Interface edits in an antibody Fv designed against a phage head-tail adapter protein

The binder covered a surface of the phage head-tail adapter protein formed by a β-strand, the loop following it, one side of a helix and a few neighbouring residues. Structures and changes in binding were all computed, and none was measured.

Target: MRFEDRVDLIVQKVAKYNPVTEKKESVEKILPNIPCNSSALSRERVLAEFGEAYKDITVVRFNHELDIIPTHAILRGLRYRVADVRVYRHKTSIYLHEELLSGN

Starting Fv: VH: EVQLVESGGGLVKPGGSLKLSCAASGFTFSDYWMSWVRQSPEKRLEWVATISPDGDRKYYPDSVKGRFTISRDNAKNTLYLQMSSLRSDDTAIYYCTRAVRKSLALDYWGQGTILTVSS VL: DIVVTQSPKFMSTSAGDRVSITCKARQDDENNINWYQQKPGQSPKLLIYRDDDRYTGVPDRFTGSGSGTDFTLTISSVQSEDVADYFCQQEYPYILTFGAGTKLELK

The two are predicted to dock like this:
Amino acid sequence: MRFEDRVDLIVQKVAKYNPVTEKKESVEKILPNIPCNSSALSRERVLAEFGEAYKDITVVRFNHELDIIPTHAILRGLRYRVADVRVYRHKTSIYLHEELLSGN
Amino acid sequence: EVQLVESGGGLVKPGGSLKLSCAASGFTFSDYWMSWVRQSPEKRLEWVATISPDGDRKYYPDSVKGRFTISRDNAKNTLYLQMSSLRSDDTAIYYCTRAVRKSLALDYWGQGTILTVSS
Amino acid sequence: DIVVTQSPKFMSTSAGDRVSITCKARQDDENNINWYQQKPGQSPKLLIYRDDDRYTGVPDRFTGSGSGTDFTLTISSVQSEDVADYFCQQEYPYILTFGAGTKLELK
Repeated sequence: MRFEDRVDLIVQKVAKYNPVTEKKESVEKILPNIPCNSSALSRERVLAEFGEAYKDITVVRFNHELDIIPTHAILRGLRYRVADVRVYRHKTSIYLHEELLSGN
Repeated sequence: EVQLVESGGGLVKPGGSLKLSCAASGFTFSDYWMSWVRQSPEKRLEWVATISPDGDRKYYPDSVKGRFTISRDNAKNTLYLQMSSLRSDDTAIYYCTRAVRKSLALDYWGQGTILTVSS
Repeated sequence: DIVVTQSPKFMSTSAGDRVSITCKARQDDENNINWYQQKPGQSPKLLIYRDDDRYTGVPDRFTGSGSGTDFTLTISSVQSEDVADYFCQQEYPYILTFGAGTKLELK
């Protein structure tokens, strides 16, 4: 298994009021450019593991355990939501589905 | 303290139906994957159902698929197992179980409720 | 269809002995081996998860090891309170499969 891909991991927290801007703002912590392996999950596994509501799932793999639980990711310029985080044999797999552009 | 208390077991004839309940306390129920595992009179452990924290994803082995339905009510901290088309080989102790985070290893088990399927 | 093979089925040993229970499992990148102890009259309890992580409160004489298809639970010095049935369990994406169990007794 090769770790040739790069992913940005994002922890997005509930929006809080910012008195300087006078707006509710979401806070994001970004861990950029992390080496990973990525691939599309087969349609059979998407149906079996996630159900019909999910069209496509991209699996992102790391050869270690992560210190955080990401909520979103950027892979190849696209933003994804994290559908699941699993640890197998001390290696992390993150299951991604594409976030809608309007995001609300 | 984490507690899982099963109820609803009993004696049922083949072809019958029964619904098990599991009352959960001492933890944030809606954060955890939950499972049902049964133990036969011969002491064999068999997984029978798993449900995601939000209740949207459910998984079963072939032995019970189509006959058993796992569900949860996160407002009531309660896990359920609806069983139908029961057979004699469904006779077992049924345990409510909680999974550890990021895994399906089962770190808490209830005391179990007994189902007997007999004519 | 997934079968996890556990051996031995029965083990008789002396207090202080080192014992090992083996679990042969399907080779897959997306799995863990977990180990459970069930004392007479009790529900199973988690000992080891994710192949070699000891669960909270489990004595350090219990060790999980292995890779690929072959996994081992080792008890480095058996105590009288370790008399129990032991089960291995393979988990992989949303499927859990238990071994047939090992009964540990003291002479």

Numbering is sequential along each chain. Each variant was made from and compared with the incumbent, the best design up to that point.

Light-chain N31→G/N32→T replaced two asparagines hydrogen-bonded to target R89. N32 bonded to the backbone there and at target V87, and lay against target Y88. Predicted binding went down sharply. No reliable pose emerged, perhaps because threonine could not reach those backbone groups.

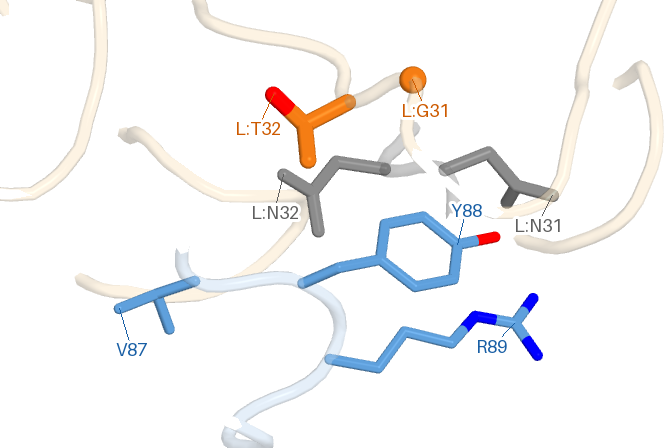
Light-chain N31→G/N32→T beside target V87, Y88 and R89, with old side chains gray, new ones orange and target residues blue. The close-ups each come from a single predicted structure, whose polar contacts are dashed; the text counts only contacts that most of the models share.

Heavy-chain Y59→L with light-chain D29→G/P93→R altered, respectively, packing and a backbone hydrogen bond at target E49, a marginal contact, and packing on target Y88. The variant showed greatly reduced predicted binding. It could not be placed confidently; leucine's lack of a hydrogen-bonding group was one possible cause.

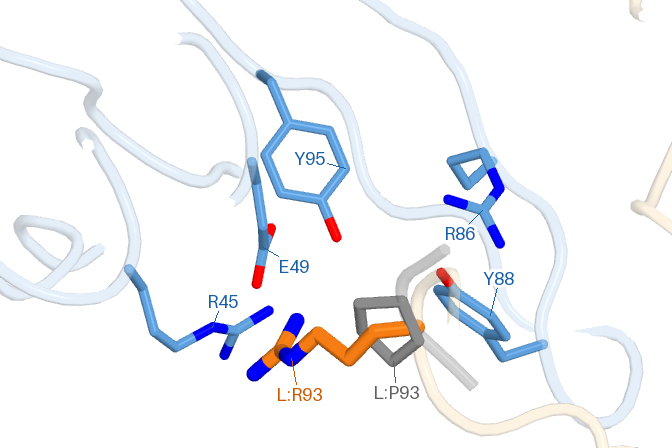
Light-chain P93→R, overlaid on the earlier pose, near target R45, R86 and Y88.

Light-chain P93→L/Y94→R changed that proline and a tyrosine that lay against target E49 and R86 and hydrogen-bonded to target D84. The pair seemed to help modelled binding and was carried forward. L93 only grazed the target, while R94 formed a salt bridge with target D84 and packed against target R86. The bridge plausibly outweighed repulsion between the arginines.

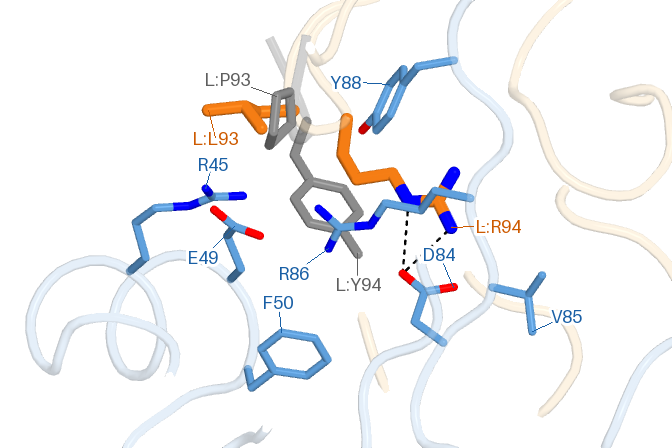
Light-chain P93→L/Y94→R near target D84, R86 and Y88.

Light-chain N32→K/R50→F replaced the backbone-binding asparagine and an arginine that paired with target E65 and rested on target V87. Computed binding fell steeply. No dependable pose remained, possibly because both the amide and the salt bridge were gone.

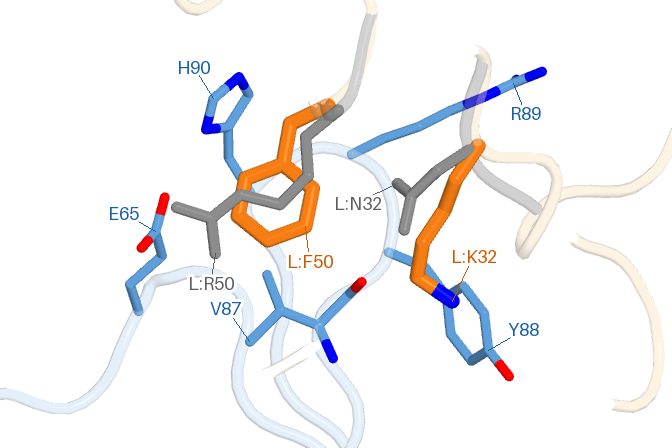
Light-chain N32→K/R50→F, overlaid on the earlier pose, near target E65, V87 and R89.

Heavy-chain R57→K accompanied light-chain D51→S/L93→F. R57 had contacted target F50, A83 and D84, D51 had paired with target R89, and L93 had touched little. The variant showed much weaker predicted binding. Without a credible pose the cause was uncertain, though lysine may have been unable to reproduce arginine's several contacts.

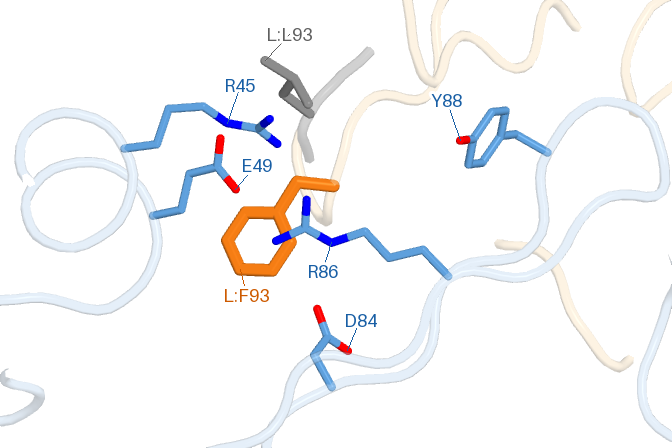
Light-chain L93→F near target R45, E49 and Y88.

Heavy-chain Y59→R with light-chain R50→P/D52→N changed the partners of target E49, E65 and H90, respectively. The combination appeared to hurt modelled binding severely. No clear pose was found; proline removed a positive charge and may also have distorted its loop.

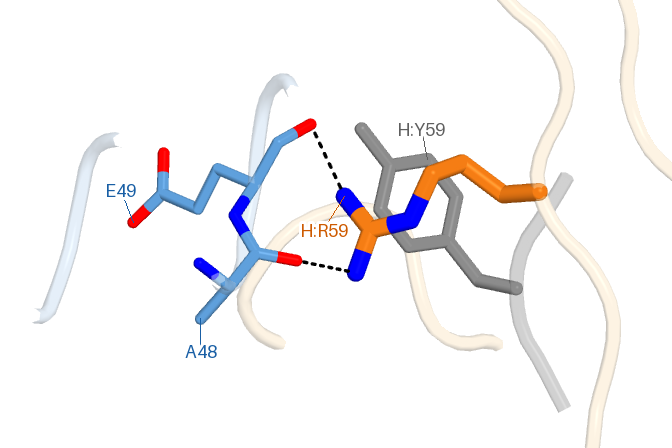
Heavy-chain Y59→R beside target A48 and E49.

Light-chain N31→V/D51→E altered a hydrogen bond and a salt bridge to target R89. Predicted binding stayed about level, and the incumbent was retained. Both new residues merely brushed R89, suggesting that neither original interaction was essential.

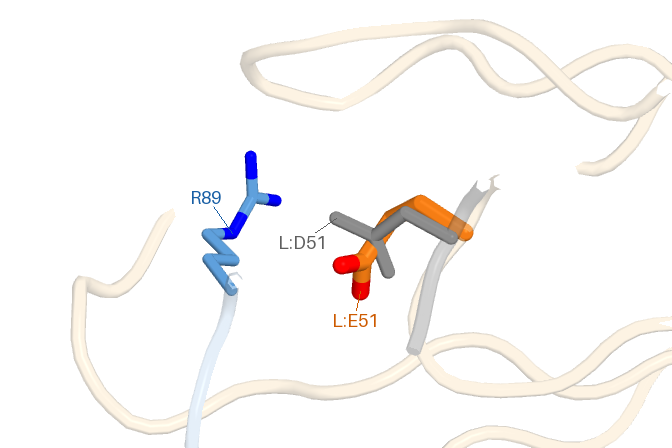
Light-chain D51→E beside target R89.

Heavy-chain Y59→W with light-chain E91→P replaced the tyrosine on target E49 and a glutamate that had no consistent target contact in the incumbent. The variant showed far poorer computed binding. Its pose was unresolved, and either tryptophan's bulk or proline's backbone constraint could have been responsible.

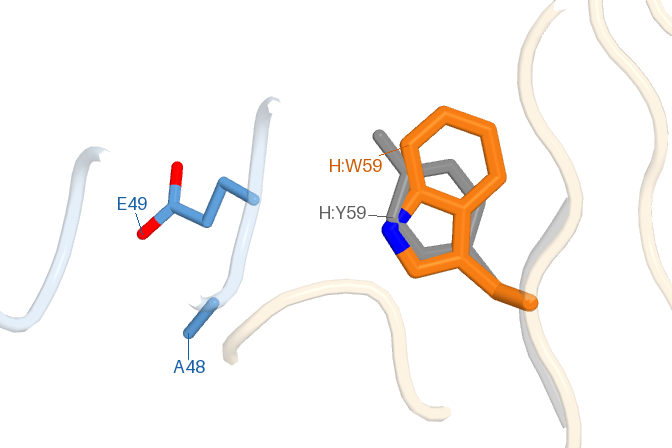
Heavy-chain Y59→W, overlaid on the earlier pose, beside target A48 and E49.

Light-chain N32→Y/L93→E exchanged the asparagine on the backbone of target V87 and R89 and the loosely contacting leucine. The pair seemed very harmful to predicted binding. No reliable pose emerged, consistent with a site suited to a small amide rather than a ring.

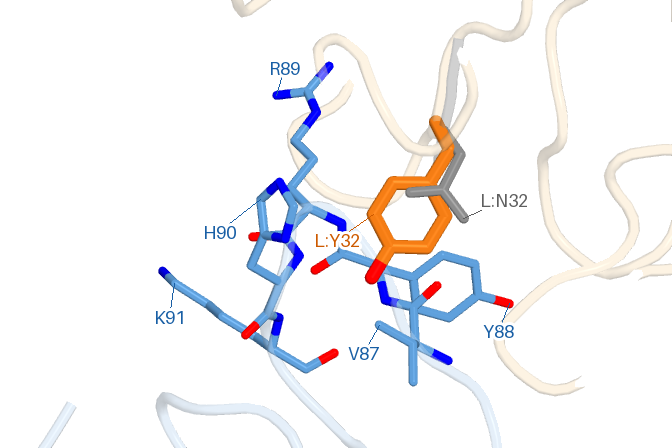
Light-chain N32→Y, overlaid on the earlier pose, near target V87, Y88 and R89.

Heavy-chain K102→H came with light-chain N31→T. The lysine had packed against target I69, V85 and V87 and bonded to the backbone of target L66 and I68; the asparagine had bonded to target R89. Predicted binding went up, and this variant became the incumbent. H102 kept the packing and a backbone-to-backbone bond with target V87 but lost the other two bonds, while T31 made only glancing contact. These contacts did not explain the gain.

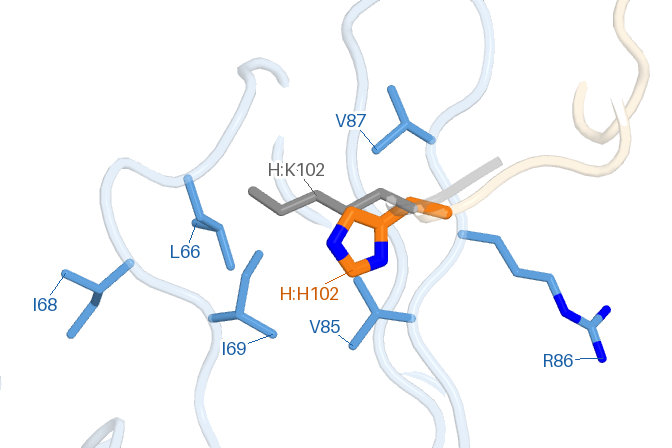
Heavy-chain K102→H among target I69, V85 and V87.

Light-chain L93→F/R94→F replaced the peripheral leucine and the arginine paired with target D84. The variant showed reduced predicted binding. F93 settled against target R45, and F94 against target E49 and R86, but this packing apparently did not compensate for the salt bridge.

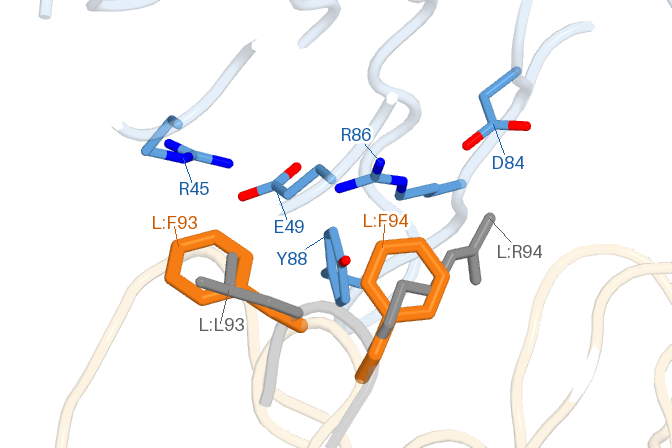
Light-chain L93→F/R94→F near target R45, E49, D84 and R86.

Light-chain R50→G/R94→L removed the arginines paired with target E65 and D84. This appeared to damage computed binding badly. The Fv could not be placed confidently, probably reflecting the loss of two salt bridges at once.

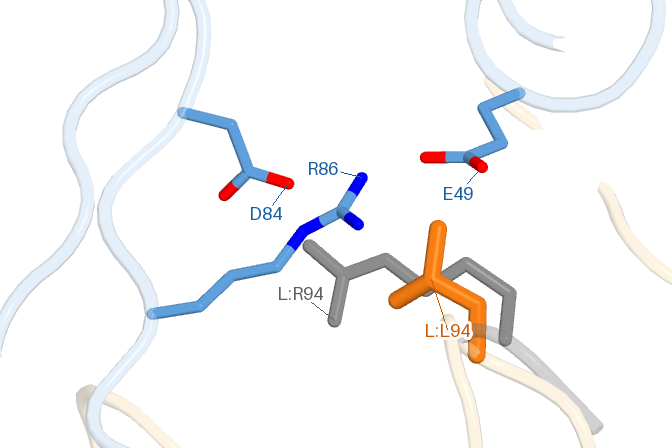
Light-chain R94→L, overlaid on the earlier pose, near target E49, D84 and R86.

Heavy-chain H102→W with light-chain E30→M changed the histidine on the target's hydrophobic patch and a glutamate contacting target R45, Y88 and Y95. Predicted binding dropped sharply. W102 kept the histidine's contacts and added target I68, whereas M30 retained only target Y88. Losing the glutamate's salt bridge and hydrogen bond seemed the likelier cause.

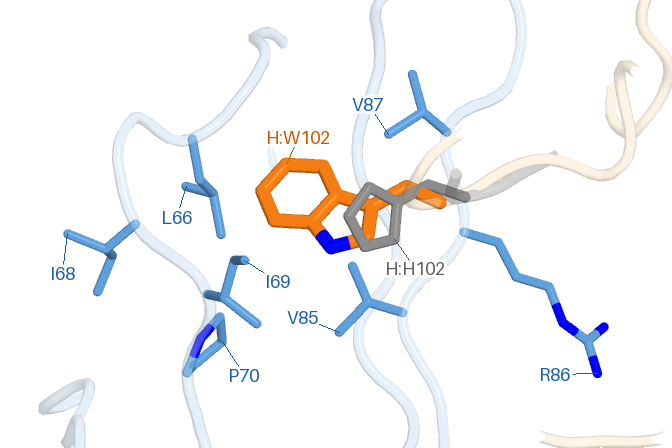
Heavy-chain H102→W among target I68, I69, V85 and V87.

Heavy-chain W33→Y with light-chain D51→Y/D52→E altered a faint contact with target D84, a salt bridge to target R89 and a hydrogen bond to target H90. The variant showed improved predicted binding and became the incumbent. Y33 hydrogen-bonded to D84, Y51 lay against R89, and E52 kept the H90 bond. Target R89 also gained a bond to the backbone of light-chain G66. The added hydrogen bonds may have supplied the benefit.

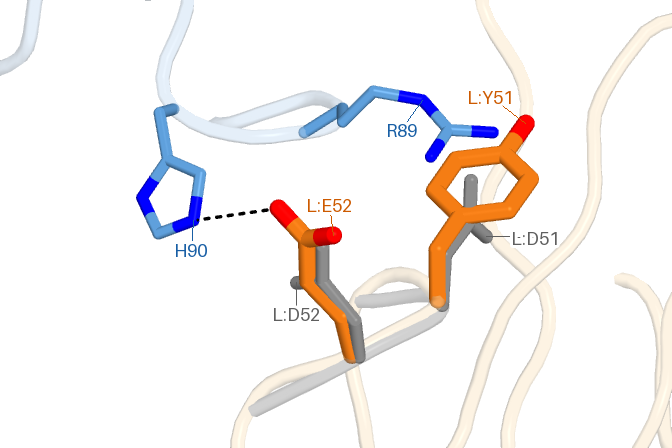
Light-chain D51→Y/D52→E beside target R89 and H90.

Light-chain E30→D/R50→E/Y51→H changed the partners of target R45, E65 and R89, respectively. The set seemed to hurt modelled binding. D30 kept its salt bridge but lost target Y95, H51 stayed on R89, and E50 bonded to the backbone of target H90 while sitting near the like-charged E65. That repulsion probably contributed, as may the loss of heavy-chain H102 packing on target I69 and V85.

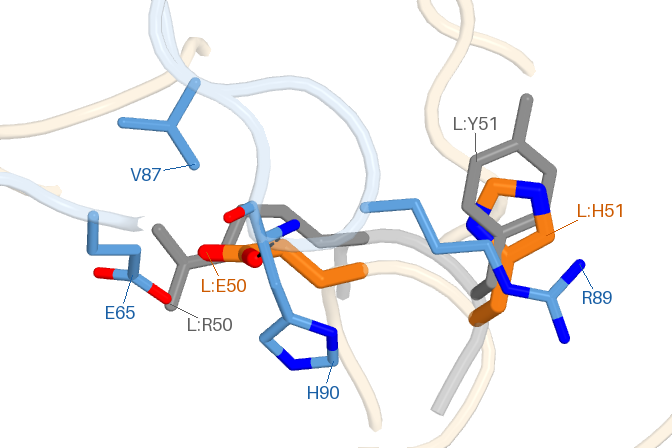
Light-chain R50→E/Y51→H near target E65, R89 and H90.

Heavy-chain Y59→N with light-chain E52→L/R94→F replaced residues making polar contacts with target E49, H90 and D84. Computed binding went far down. N59 bonded to the backbone of target A48 and E49 without tyrosine's packing, while L52 and F94 offered packing alone. Nonpolar contact was apparently a poor substitute on this charged surface.

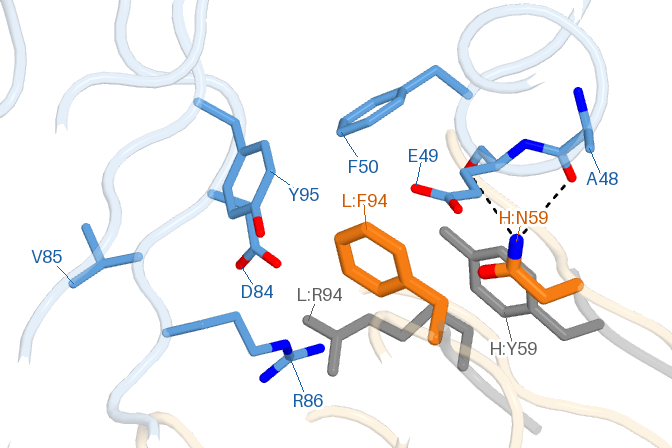
Heavy-chain Y59→N and light-chain R94→F near target A48, E49, D84 and R86.

Light-chain E30→L/N32→Y/Y51→R changed residues that together engaged target R45, Y95 and V87 through R89. The variant showed greatly reduced predicted binding. No dependable pose was obtained; lost polar bonds and an arginine introduced near target R89 were both plausible causes.

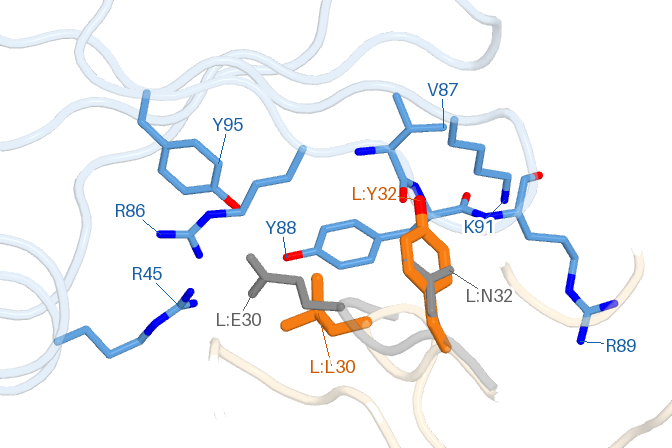
Light-chain E30→L/N32→Y, overlaid on the earlier pose, near target R45, Y88 and Y95.

The best design carried heavy-chain W33→Y/K102→H and light-chain N31→T/D51→Y/D52→E/P93→L/Y94→R. Its predicted binding was far better than that of the starting Fv, and its interface was modelled with moderate confidence.

Final Fv: VH: EVQLVESGGGLVKPGGSLKLSCAASGFTFSDYYMSWVRQSPEKRLEWVATISPDGDRKYYPDSVKGRFTISRDNAKNTLYLQMSSLRSDDTAIYYCTRAVRHSLALDYWGQGTILTVSS VL: DIVVTQSPKFMSTSAGDRVSITCKARQDDETNINWYQQKPGQSPKLLIYRYEDRYTGVPDRFTGSGSGTDFTLTISSVQSEDVADYFCQQEYLRILTFGAGTKLELK

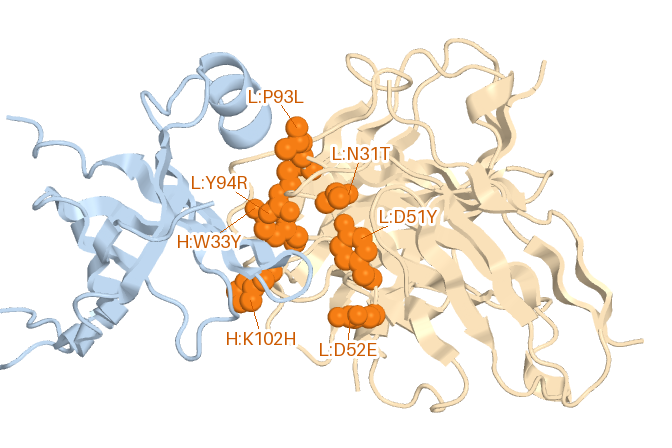
The whole final complex, with the target pale blue, the binder pale orange and side chains that differ from the start as orange spheres.

Because edits always came in groups, preferences at single positions remained inferences. The predictions favored matched charges: light-chain E30 against target R45, light-chain R50 against target E65, and light-chain R94 and heavy-chain R57 around target D84, supported by the hydroxyl of heavy-chain Y33. They also favored hydrogen bonds to the target backbone from the small amide of light-chain N32 and from heavy-chain Y59, with heavy-chain H102 covering target I69, V85 and V87. An aromatic ring at light-chain 51 suited target R89, and an acidic residue at light-chain 52 suited target H90. Light-chain 31 and 93 tolerated some change. The predictions argued against replacing light-chain N32 or heavy-chain Y59, and against removing or reversing the charge at light-chain 30, 50 or 94, even in exchange for more hydrophobic packing.